# Nanobody design review: GTP cyclohydrolase 1 feedback regulatory protein

The target is GTP cyclohydrolase 1 feedback regulatory protein from Neoptera.

Target sequence: MEIPASLLMSSGTYAYVAVKASLHASDSAVFGLNEDEIVALVKRFDNYKKDVINGVLLKAAPIEVVNALGQLGYRVVGTTGEAEIVWTMQRDV

Starting nanobody, numbered sequentially along the chain: EVQLVESGGGLVKPGGSLRLSCAASGFRISDYTMAWFRQAPGKEREFVSAIRAFDVTRYADSVKGRFTISRDNAKNSLYLQMNSLRAEDTAVYYCAAAPFTVSSVRRPENFDYWGQGTLVTVSS

Co-folded model of the target and the binder:
């Protein structure tokens, strides 16, 4: 069965972000935010931004960042890591 | 009792501007995702704009660059500044509220509280 292109384009999509830090860190790297989200989270977390490859470093512990992303509609869909942890989070677009 | 009351609708010519207000009572808008929806005659209610936690804003593609959502937490009020209005913007505009963690701001069924609406007519 062939699915029409218009149906595929009308399907919901997801946006993903990743939060990377150790649990004890005072900073967290976040990847995948759009510009509006970067501006908001940088303002929320001490107005500090340090660009990393395809991401930002926020002066906030990782759980604070995960909780803030939850208030933007993201949900944790996976975690991996040992000394440093990556939380993969998903929202509807 | 939770109430959302829209105001500021009216008749405006194409290219004109209008500012809608939504006064909230019974809850603090700073604790909620707030949104504007609209419904034209014979059409389904459609998403216009939302403001989420940390003042993160979302806009429908059809209104980006022309409409601006904002809120004043001290007045417990939500606003929609509408510029460069077009005939296609004619609709009843509704204010709505949902929890911060609402999954999609684009779906009317995700919003718990609704106002009664204010009519905007864009016509020569």
């Amino acid at each position: 069965m062939e699915i029409p292109a218009s149906l595929l384009m009308s399907s919901g999509t997801y946006a993903y972000v990743a939060v990377k830090a150790s649990l004890h860190a005072s900073d967290s790297a976040v990847f995948g935010l759009n510009e509006d989200e970067i501006v908001a989270l940088v303002k929320r977390f001490d107005n500090y931004k340090k660009d990393v490859i395809n991401g930002v470093l926020l002066k906030a512990a990782p759980i604070e960042v995960v909780n803030a992303l939850g208030q933007l509609g993201y949900r944790v869909v996976g975690t991996t890591g040992e000394a440093e942890i990556v939380w993969t989070m998903q929202r509807d677009v | 009792e939770v109430q959302l009351v829209e105001s500021g609708g009216g008749l405006v010519k194409p290219g004109g501007s209008l500012r809608l207000s939504c006064a909230a009572s019974g809850f603090r808008i700073s604790d909620y995702t707030m949104a504007w929806f609209r419904q034209a005659p014979g059409k389904e209610r459609e998403f216009v704009s939302a403001i989420r936690a940390f003042d993160v804003t979302r806009y429908a593609d059809s209104v980006k660059g022309r409409f601006t959502i904002s809120r004043d937490n001290a007045k417990n009020s939500l606003y929609l500044q509408m510029n460069s209005l077009r005939a296609e913007d004619t609709a009843v505009y509704y204010c709505a509220a949902a929890p911060f963690t609402v999954s999609s701001v684009r779906r009317p069924e995700n919003f718990d509280y609704w106002g009664q609406g204010t009519l905007v007519t864009v016509s020569s």

All structures and outcomes here are computed predictions of the binding interface, not measurements.

## Variant 1

The binder mutations are Val56 to Trp and Thr57 to Arg in CDR2, and Phe100 to Asn in CDR3. Val56 rests on target Leu72, Thr57 grazes Asp36, and Phe100 lies against Gln71. In summary, the prediction is a setback. No reliable pose emerges, leaving the cause open, and the starting design remains the baseline.

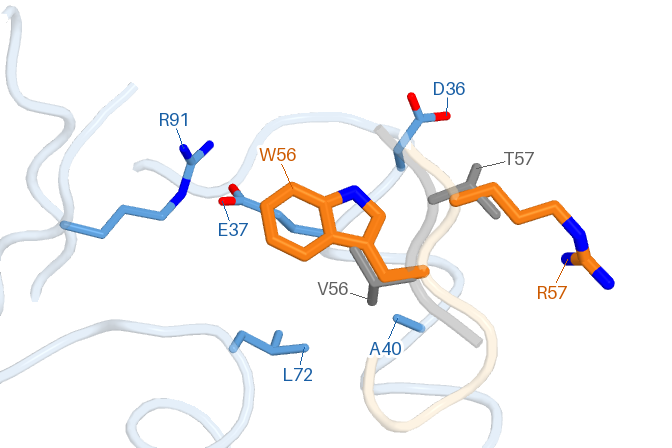
Val56 to Trp and Thr57 to Arg, with old side chains gray, new ones orange, and target residues including Asp36 and Leu72 blue. Only one of the repeated predictions is pictured each time, with dashes for its possible hydrogen bonds; some don't hold up in repeat predictions, and the text doesn't count them.

## Variant 2

Binder Phe100 to Thr and Arg106 to Tyr replace a ring against target Gln71 and a side chain brushing Val93. Taken together, they are predicted to disfavor binding strongly. The binder cannot be placed with confidence, and neither mutation can be blamed alone.

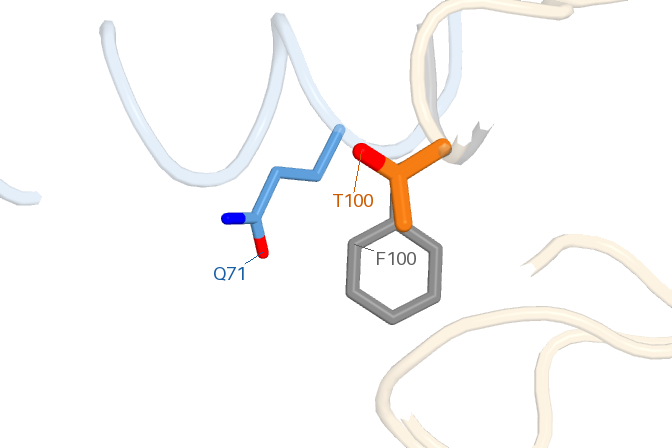
Phe100 to Thr beside target Gln71, overlaid on the baseline pose.

## Variant 3

CDR2 takes Ala53 to His, Phe54 to Tyr and Thr57 to Tyr. Ala53 meets target Gln71, Thr57 skims Asp36, and Phe54 nestles among the target's helical residues Leu41, Arg44, Ala68, Gln71 and Leu72. Relative to the baseline, the modelled association is much weaker. The pose is uncertain, but this largely nonpolar pocket may accommodate a hydroxyl poorly.

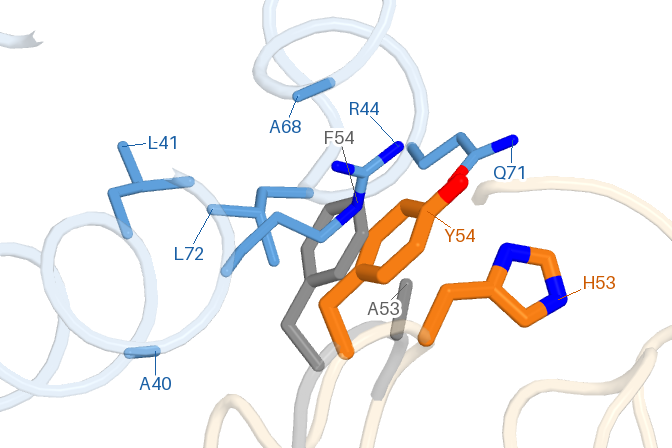
Phe54 to Tyr and Ala53 to His, overlaid on the baseline pose near target Leu41, Gln71 and Leu72.

## Variant 4

Binder Phe54 to Ser removes the ring from that pocket, while Phe100 to Trp enlarges the one against target Gln71. When both are applied, binding is expected to weaken sharply. No dependable pose results; serine plausibly leaves the hydrophobic pocket unfilled.

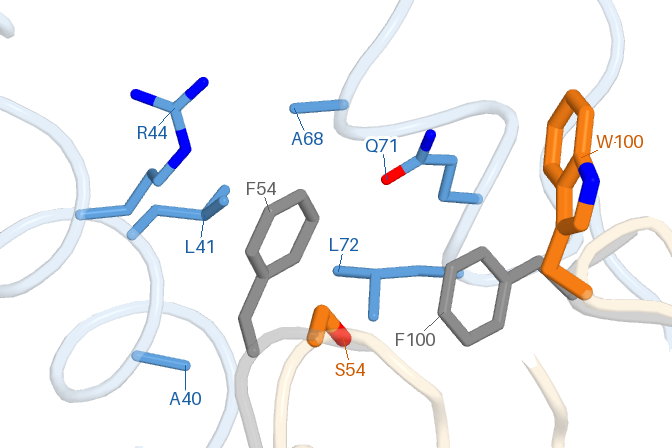
Phe54 to Ser and Phe100 to Trp, overlaid on the baseline pose near target Leu41, Ala68 and Gln71.

## Variant 5

This variant combines binder Phe54 to Tyr, Thr57 to Asn and Ser103 to His. Phe54 fills the pocket, Thr57 grazes target Asp36, and Ser103 lightly meets target Arg75 and Asp92. Built from the baseline, it is predicted to be much the weaker binder. Its placement is unresolved. Tyr54, shared with variant 3, is a suspect, though neither variant isolates it.

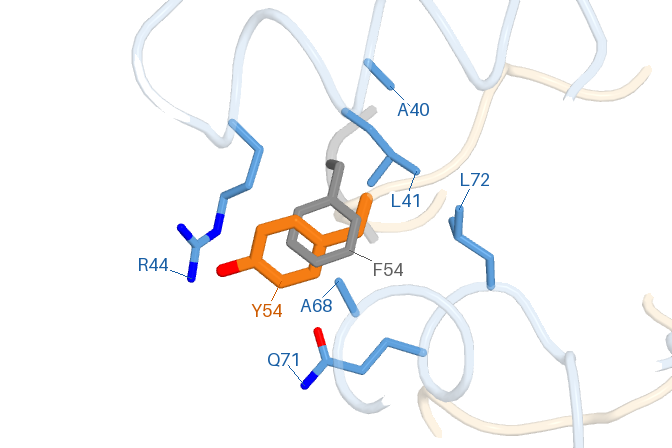
Phe54 to Tyr, overlaid on the baseline pose among target Leu41, Arg44 and Leu72.

## Variant 6

Binder Ser104 to Val changes a CDR3 residue lying against target Asp92. In summary, this is a large predicted setback. No pose is trustworthy, but a branched, nonpolar side chain probably fits badly so close to a carboxylate.

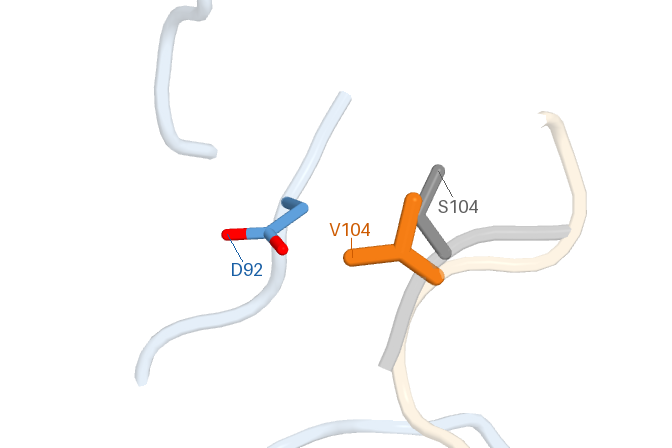
Ser104 to Val beside target Asp92, overlaid on the baseline pose.

## Variant 7

The binder receives Arg52 to Val and Arg106 to Trp. Arg52 leans on target Leu72 and hydrogen-bonds to its backbone, while Arg106 just reaches Val93. Taken as a pair, the mutations appear roughly binding-neutral in the prediction.

Val52 hardly reaches target Leu72, and Trp106 settles against Asp92. Binder Phe54 loses target Leu41, and Phe100 loses Gln71. The tryptophan's contact may offset these losses. The baseline stays.

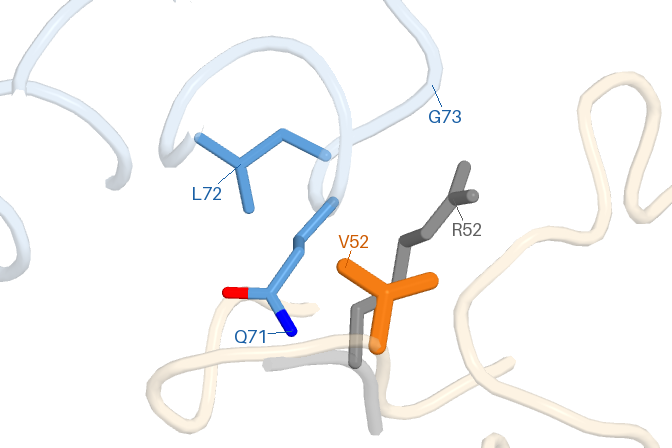
Arg52 to Val beside target Gln71, Leu72 and Gly73.

## Variant 8

Binder Arg52 to Leu replaces the same arginine, with its packing and hydrogen bond at target Leu72. Relative to the baseline, it strengthens the predicted association. Leu52 keeps the packing without the bond, and binder Val56 gains contact with target Glu37. Leucine, longer than valine, probably makes a better hydrophobic partner for Leu72. This becomes the baseline.

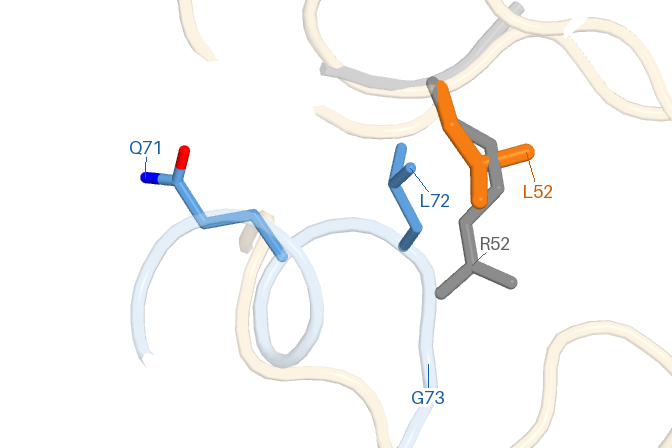
Arg52 to Leu beside target Gln71, Leu72 and Gly73.

## Variant 9

Binder Ala53 to Trp and Val56 to Tyr enlarge two residues, the first against target Gln71 and the second against Glu37 and Leu72. With both applied, modelled binding weakens greatly. No convincing pose is found; the rings may crowd CDR2 away from the target's helices.

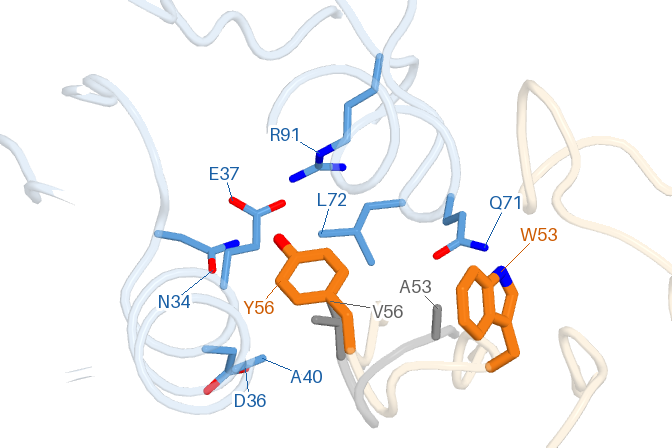
Val56 to Tyr and Ala53 to Trp, overlaid on the baseline pose near target Glu37, Gln71 and Leu72.

## Variant 10

The mutation is binder Arg58 to His. In this baseline, Arg58 forms a salt bridge with target Glu37, hydrogen-bonds to the Leu72 backbone and lies against the like-charged Arg91. The resulting variant is predicted to be a far weaker binder. Its pose is uncertain, but the shorter, mostly neutral histidine probably cannot maintain those polar links, and the Leu52 side chain cannot supply them.

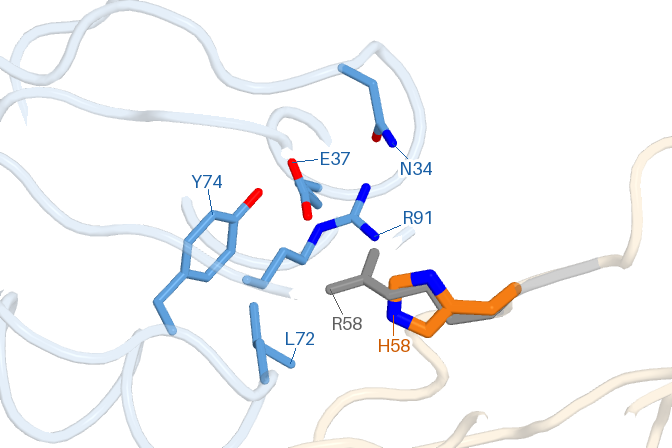
Arg58 to His, overlaid on the baseline pose near target Glu37, Leu72 and Arg91.

## Variant 11

Binder Arg58 to Val changes the same link to target Glu37 and Leu72, and Phe100 to Pro replaces the ring on Gln71. In summary, the computed result is a major setback. The binder has no reliable placement. Valine cannot make arginine's polar bonds, and proline may also distort CDR3.

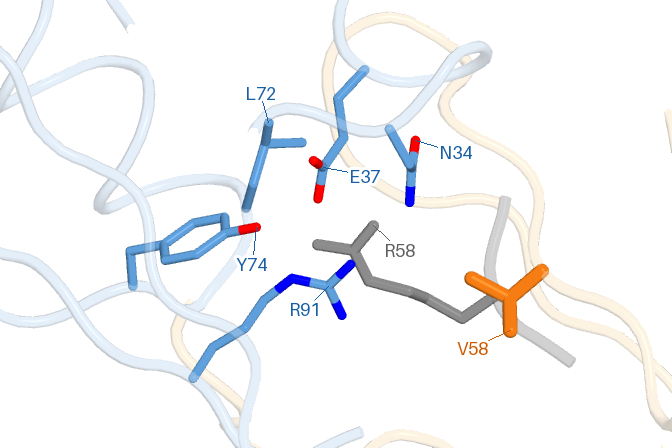
Arg58 to Val near target Glu37, Leu72 and Arg91.

## Variant 12

The binder mutations are Ala53 to Ile, Phe54 to His and Arg107 to Lys. Ala53 contacts target Gln71, Phe54 occupies the pocket, and Arg107 forms a salt bridge with target Asp92. As a set, they are predicted to disfavor binding heavily. With no credible pose, crowding, a more polar ring and a shorter cation all remain possible causes.

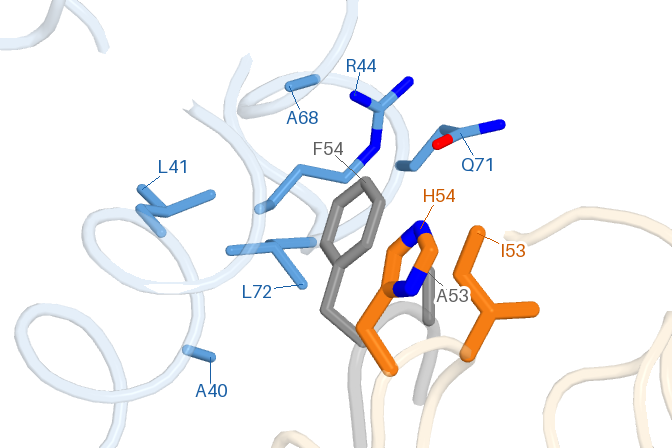
Phe54 to His and Ala53 to Ile, overlaid on the baseline pose near target Leu41, Gln71 and Leu72.

## Variant 13

Binder Leu52 to His, Phe100 to Val and Ser104 to Gly alter residues resting on target Leu72, Gln71 and Asp92, respectively. Relative to the baseline, the computed association strengthens.

His52 stays against target Leu72, while Val100 only skims Gly70 and Gln71, and Gly104 grazes Asp92. The binder's unchanged Ser103 now sits against target Gly73 and hydrogen-bonds to the backbones of Gly73 and Asp92. Smaller side chains may let CDR3 settle closer, though no single mutation can be credited. All three carry forward.

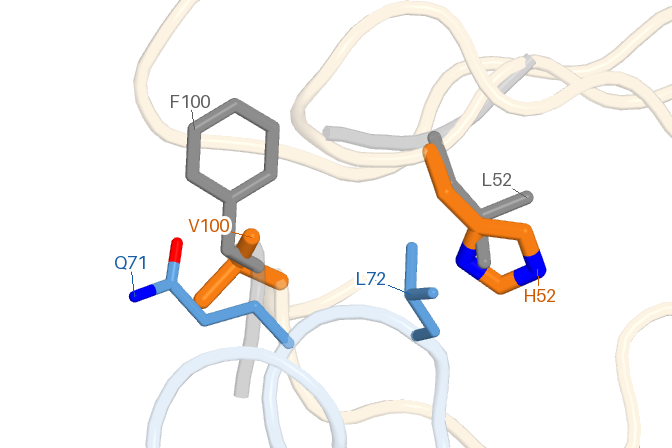
Leu52 to His and Phe100 to Val beside target Gln71 and Leu72.

## Variant 14

Binder His52 to Arg and Arg58 to His swap two side chains. His52 touches target Leu72, while Arg58 bonds to Glu37 and the Leu72 backbone, close to Arg91. When the swap is applied, binding is expected to strengthen.

Arg52 takes over the hydrogen bond to target Leu72, and His58 only brushes Arg91. Binder Ser103 loses its packing against target Gly73, as does Arg106 against Val93. Keeping the backbone bond while easing repulsion from Arg91 may outweigh the lost salt bridge. That would explain the contrast with variant 10, where His58 has no Arg52 to cover for it. Both mutations enter the baseline.

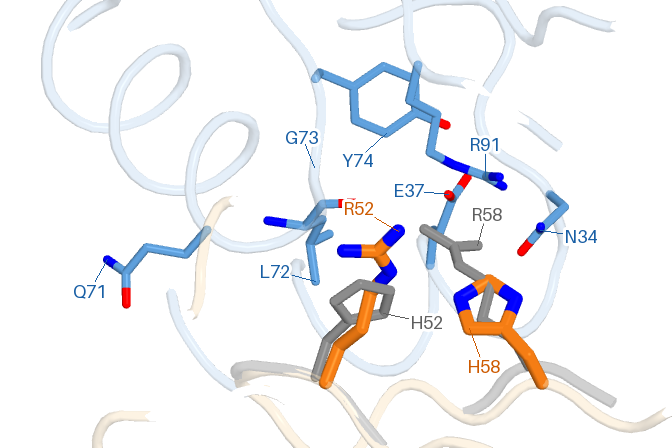
Arg58 to His and His52 to Arg near target Glu37, Leu72 and Arg91.

## Variant 15

The binder takes Val56 to Asn and Ser103 to Tyr. Val56 contacts target Glu37 and Leu72, and Ser103 bonds to the Gly73 and Asp92 backbones. Built from the new baseline, this is by far the weaker binder in the prediction.

The pose changes. Asn56 hydrogen-bonds to target Ser26 and Asp27, and Tyr103 engages a patch including Lys20, Asp27, Ser28, Ala29 and Glu84. The move probably reflects a poor fit at the original site, so the new contacts are no sign of progress.

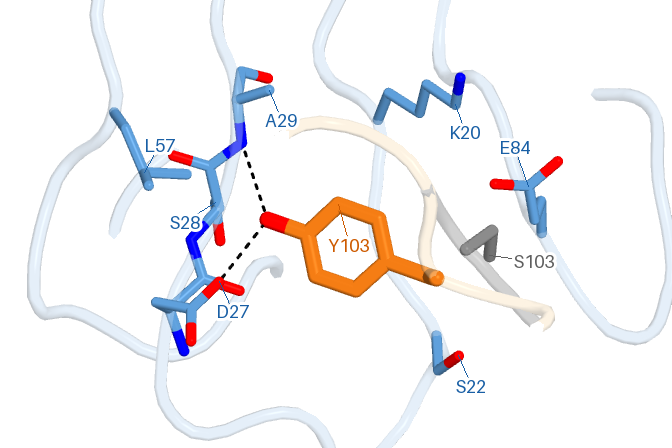
Ser103 to Tyr near target Lys20, Asp27 and Glu84, with the baseline binder overlaid on the new pose.

## Variant 16

Binder Arg52 to Met and Val102 to Asn replace the hydrogen-bond donor to target Leu72 and a residue grazing Gly73. In summary, a large setback is predicted.

Met52 retains only the packing, and Asn102 still grazes Gly73. Binder Arg106 regains target Val93, but Ser103 loses its bond and packing with Asp92. Losing the links to the target backbone is the likely cost.

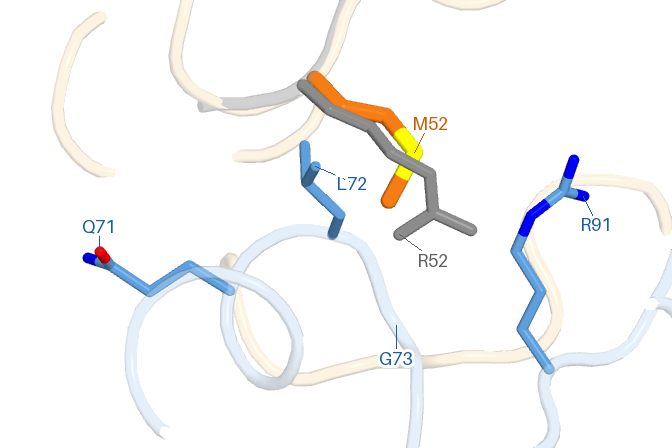
Arg52 to Met near target Leu72, Gly73 and Arg91.

## Variant 17

Binder Arg52 to Ser and Val100 to Leu change the arginine bonded to target Leu72 and a valine now resting on Gln71. Together, they appear strongly unfavorable to modelled binding. The pose is unresolved; serine is probably too short to replace arginine, and leucine's share is unknown.

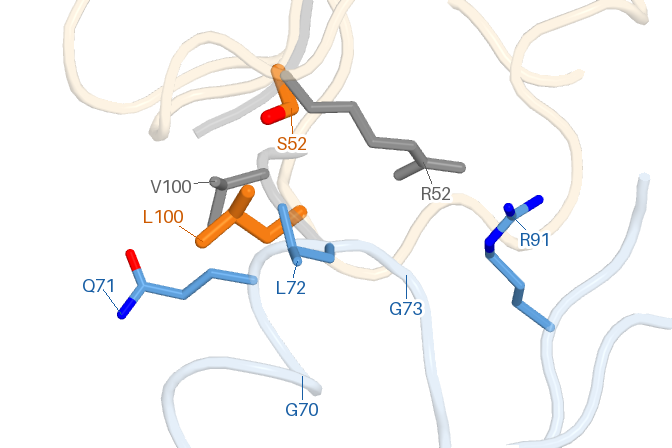
Val100 to Leu and Arg52 to Ser, overlaid on the baseline pose near target Gln71 and Leu72.

## Variant 18

Binder Ala53 to Val and Gly104 to Arg enlarge residues that contact target Gln71 and skim Asp92, respectively. Relative to the baseline, the predicted association is far weaker. No firm pose emerges. Although arginine could in principle pair with Asp92, both positions may lack room.

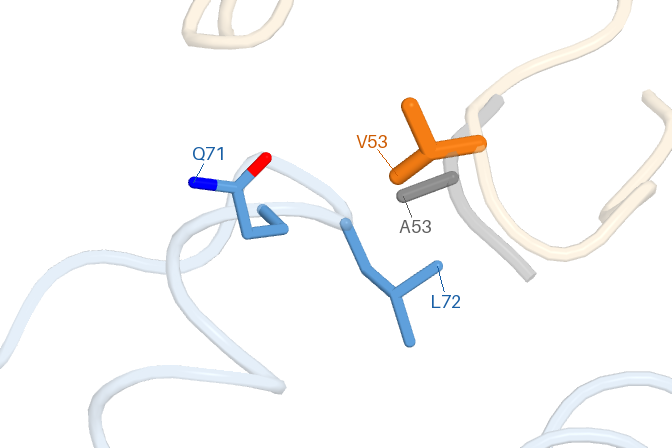
Ala53 to Val beside target Gln71 and Leu72.

## Variant 19

The binder mutations are Ala53 to Ile and His58 to Asp. Ala53 lies against target Gln71, and His58 lightly touches Arg91. When both are applied, binding is expected to weaken markedly. Ile53 still meets Gln71, while Asp58 has no consistent partner. The contacts explain little, though added bulk or repulsion from target Glu37 could contribute.

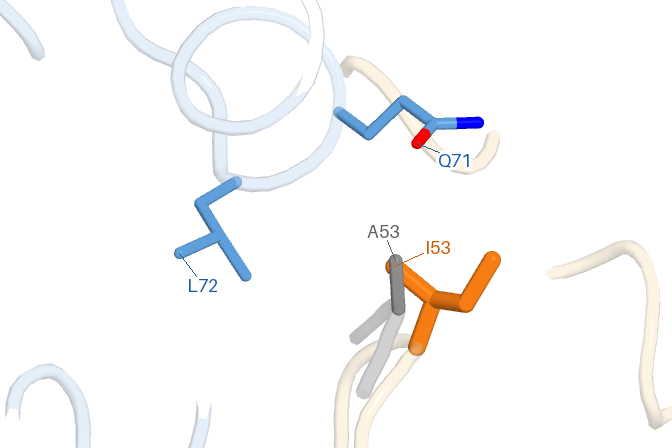
Ala53 to Ile beside target Gln71 and Leu72.

## The best design and what the target favors

Variant 14 ranks best overall: EVQLVESGGGLVKPGGSLRLSCAASGFRISDYTMAWFRQAPGKEREFVSAIRAFDVTHYADSVKGRFTISRDNAKNSLYLQMNSLRAEDTAVYYCAAAPVTVSGVRRPENFDYWGQGTLVTVSS

It differs from the start by Arg58 to His, Phe100 to Val and Ser104 to Gly. Its predicted binding is far better, with moderate confidence in the modelled interface.

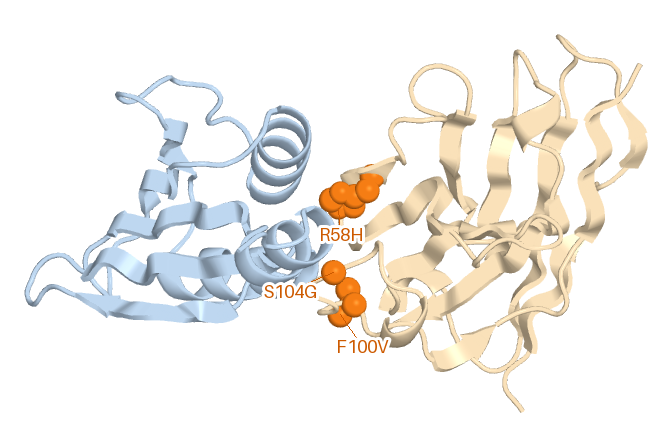
The final complex, with the target pale blue, the binder pale orange and side chains that differ from the start as orange spheres.

In CDR2, the predictions favor Phe54 in the pocket formed by target Leu41, Arg44, Ala68, Gln71 and Leu72, flanked by small, nonpolar Ala53 and Val56. Every variant altering these three fares worse, though always with several mutations at once. The preferred partner for the target's Leu72 backbone is binder Arg52, combined with His58 near target Arg91. Leucine or histidine can serve at 52 while Arg58 remains, but every variant lacking arginine at both positions ranks far worse.

In CDR3, the predictions favor a compact combination: Val100 against target Gln71, Ser103 bonding to the target backbone at Gly73 and Asp92, and Gly104 beside it. Binder Arg107 adds a salt bridge to Asp92. They argue against bulk at binder positions 53, 56, 103 and 104, more polar replacements for Phe54, and giving up both Arg52 and Arg58.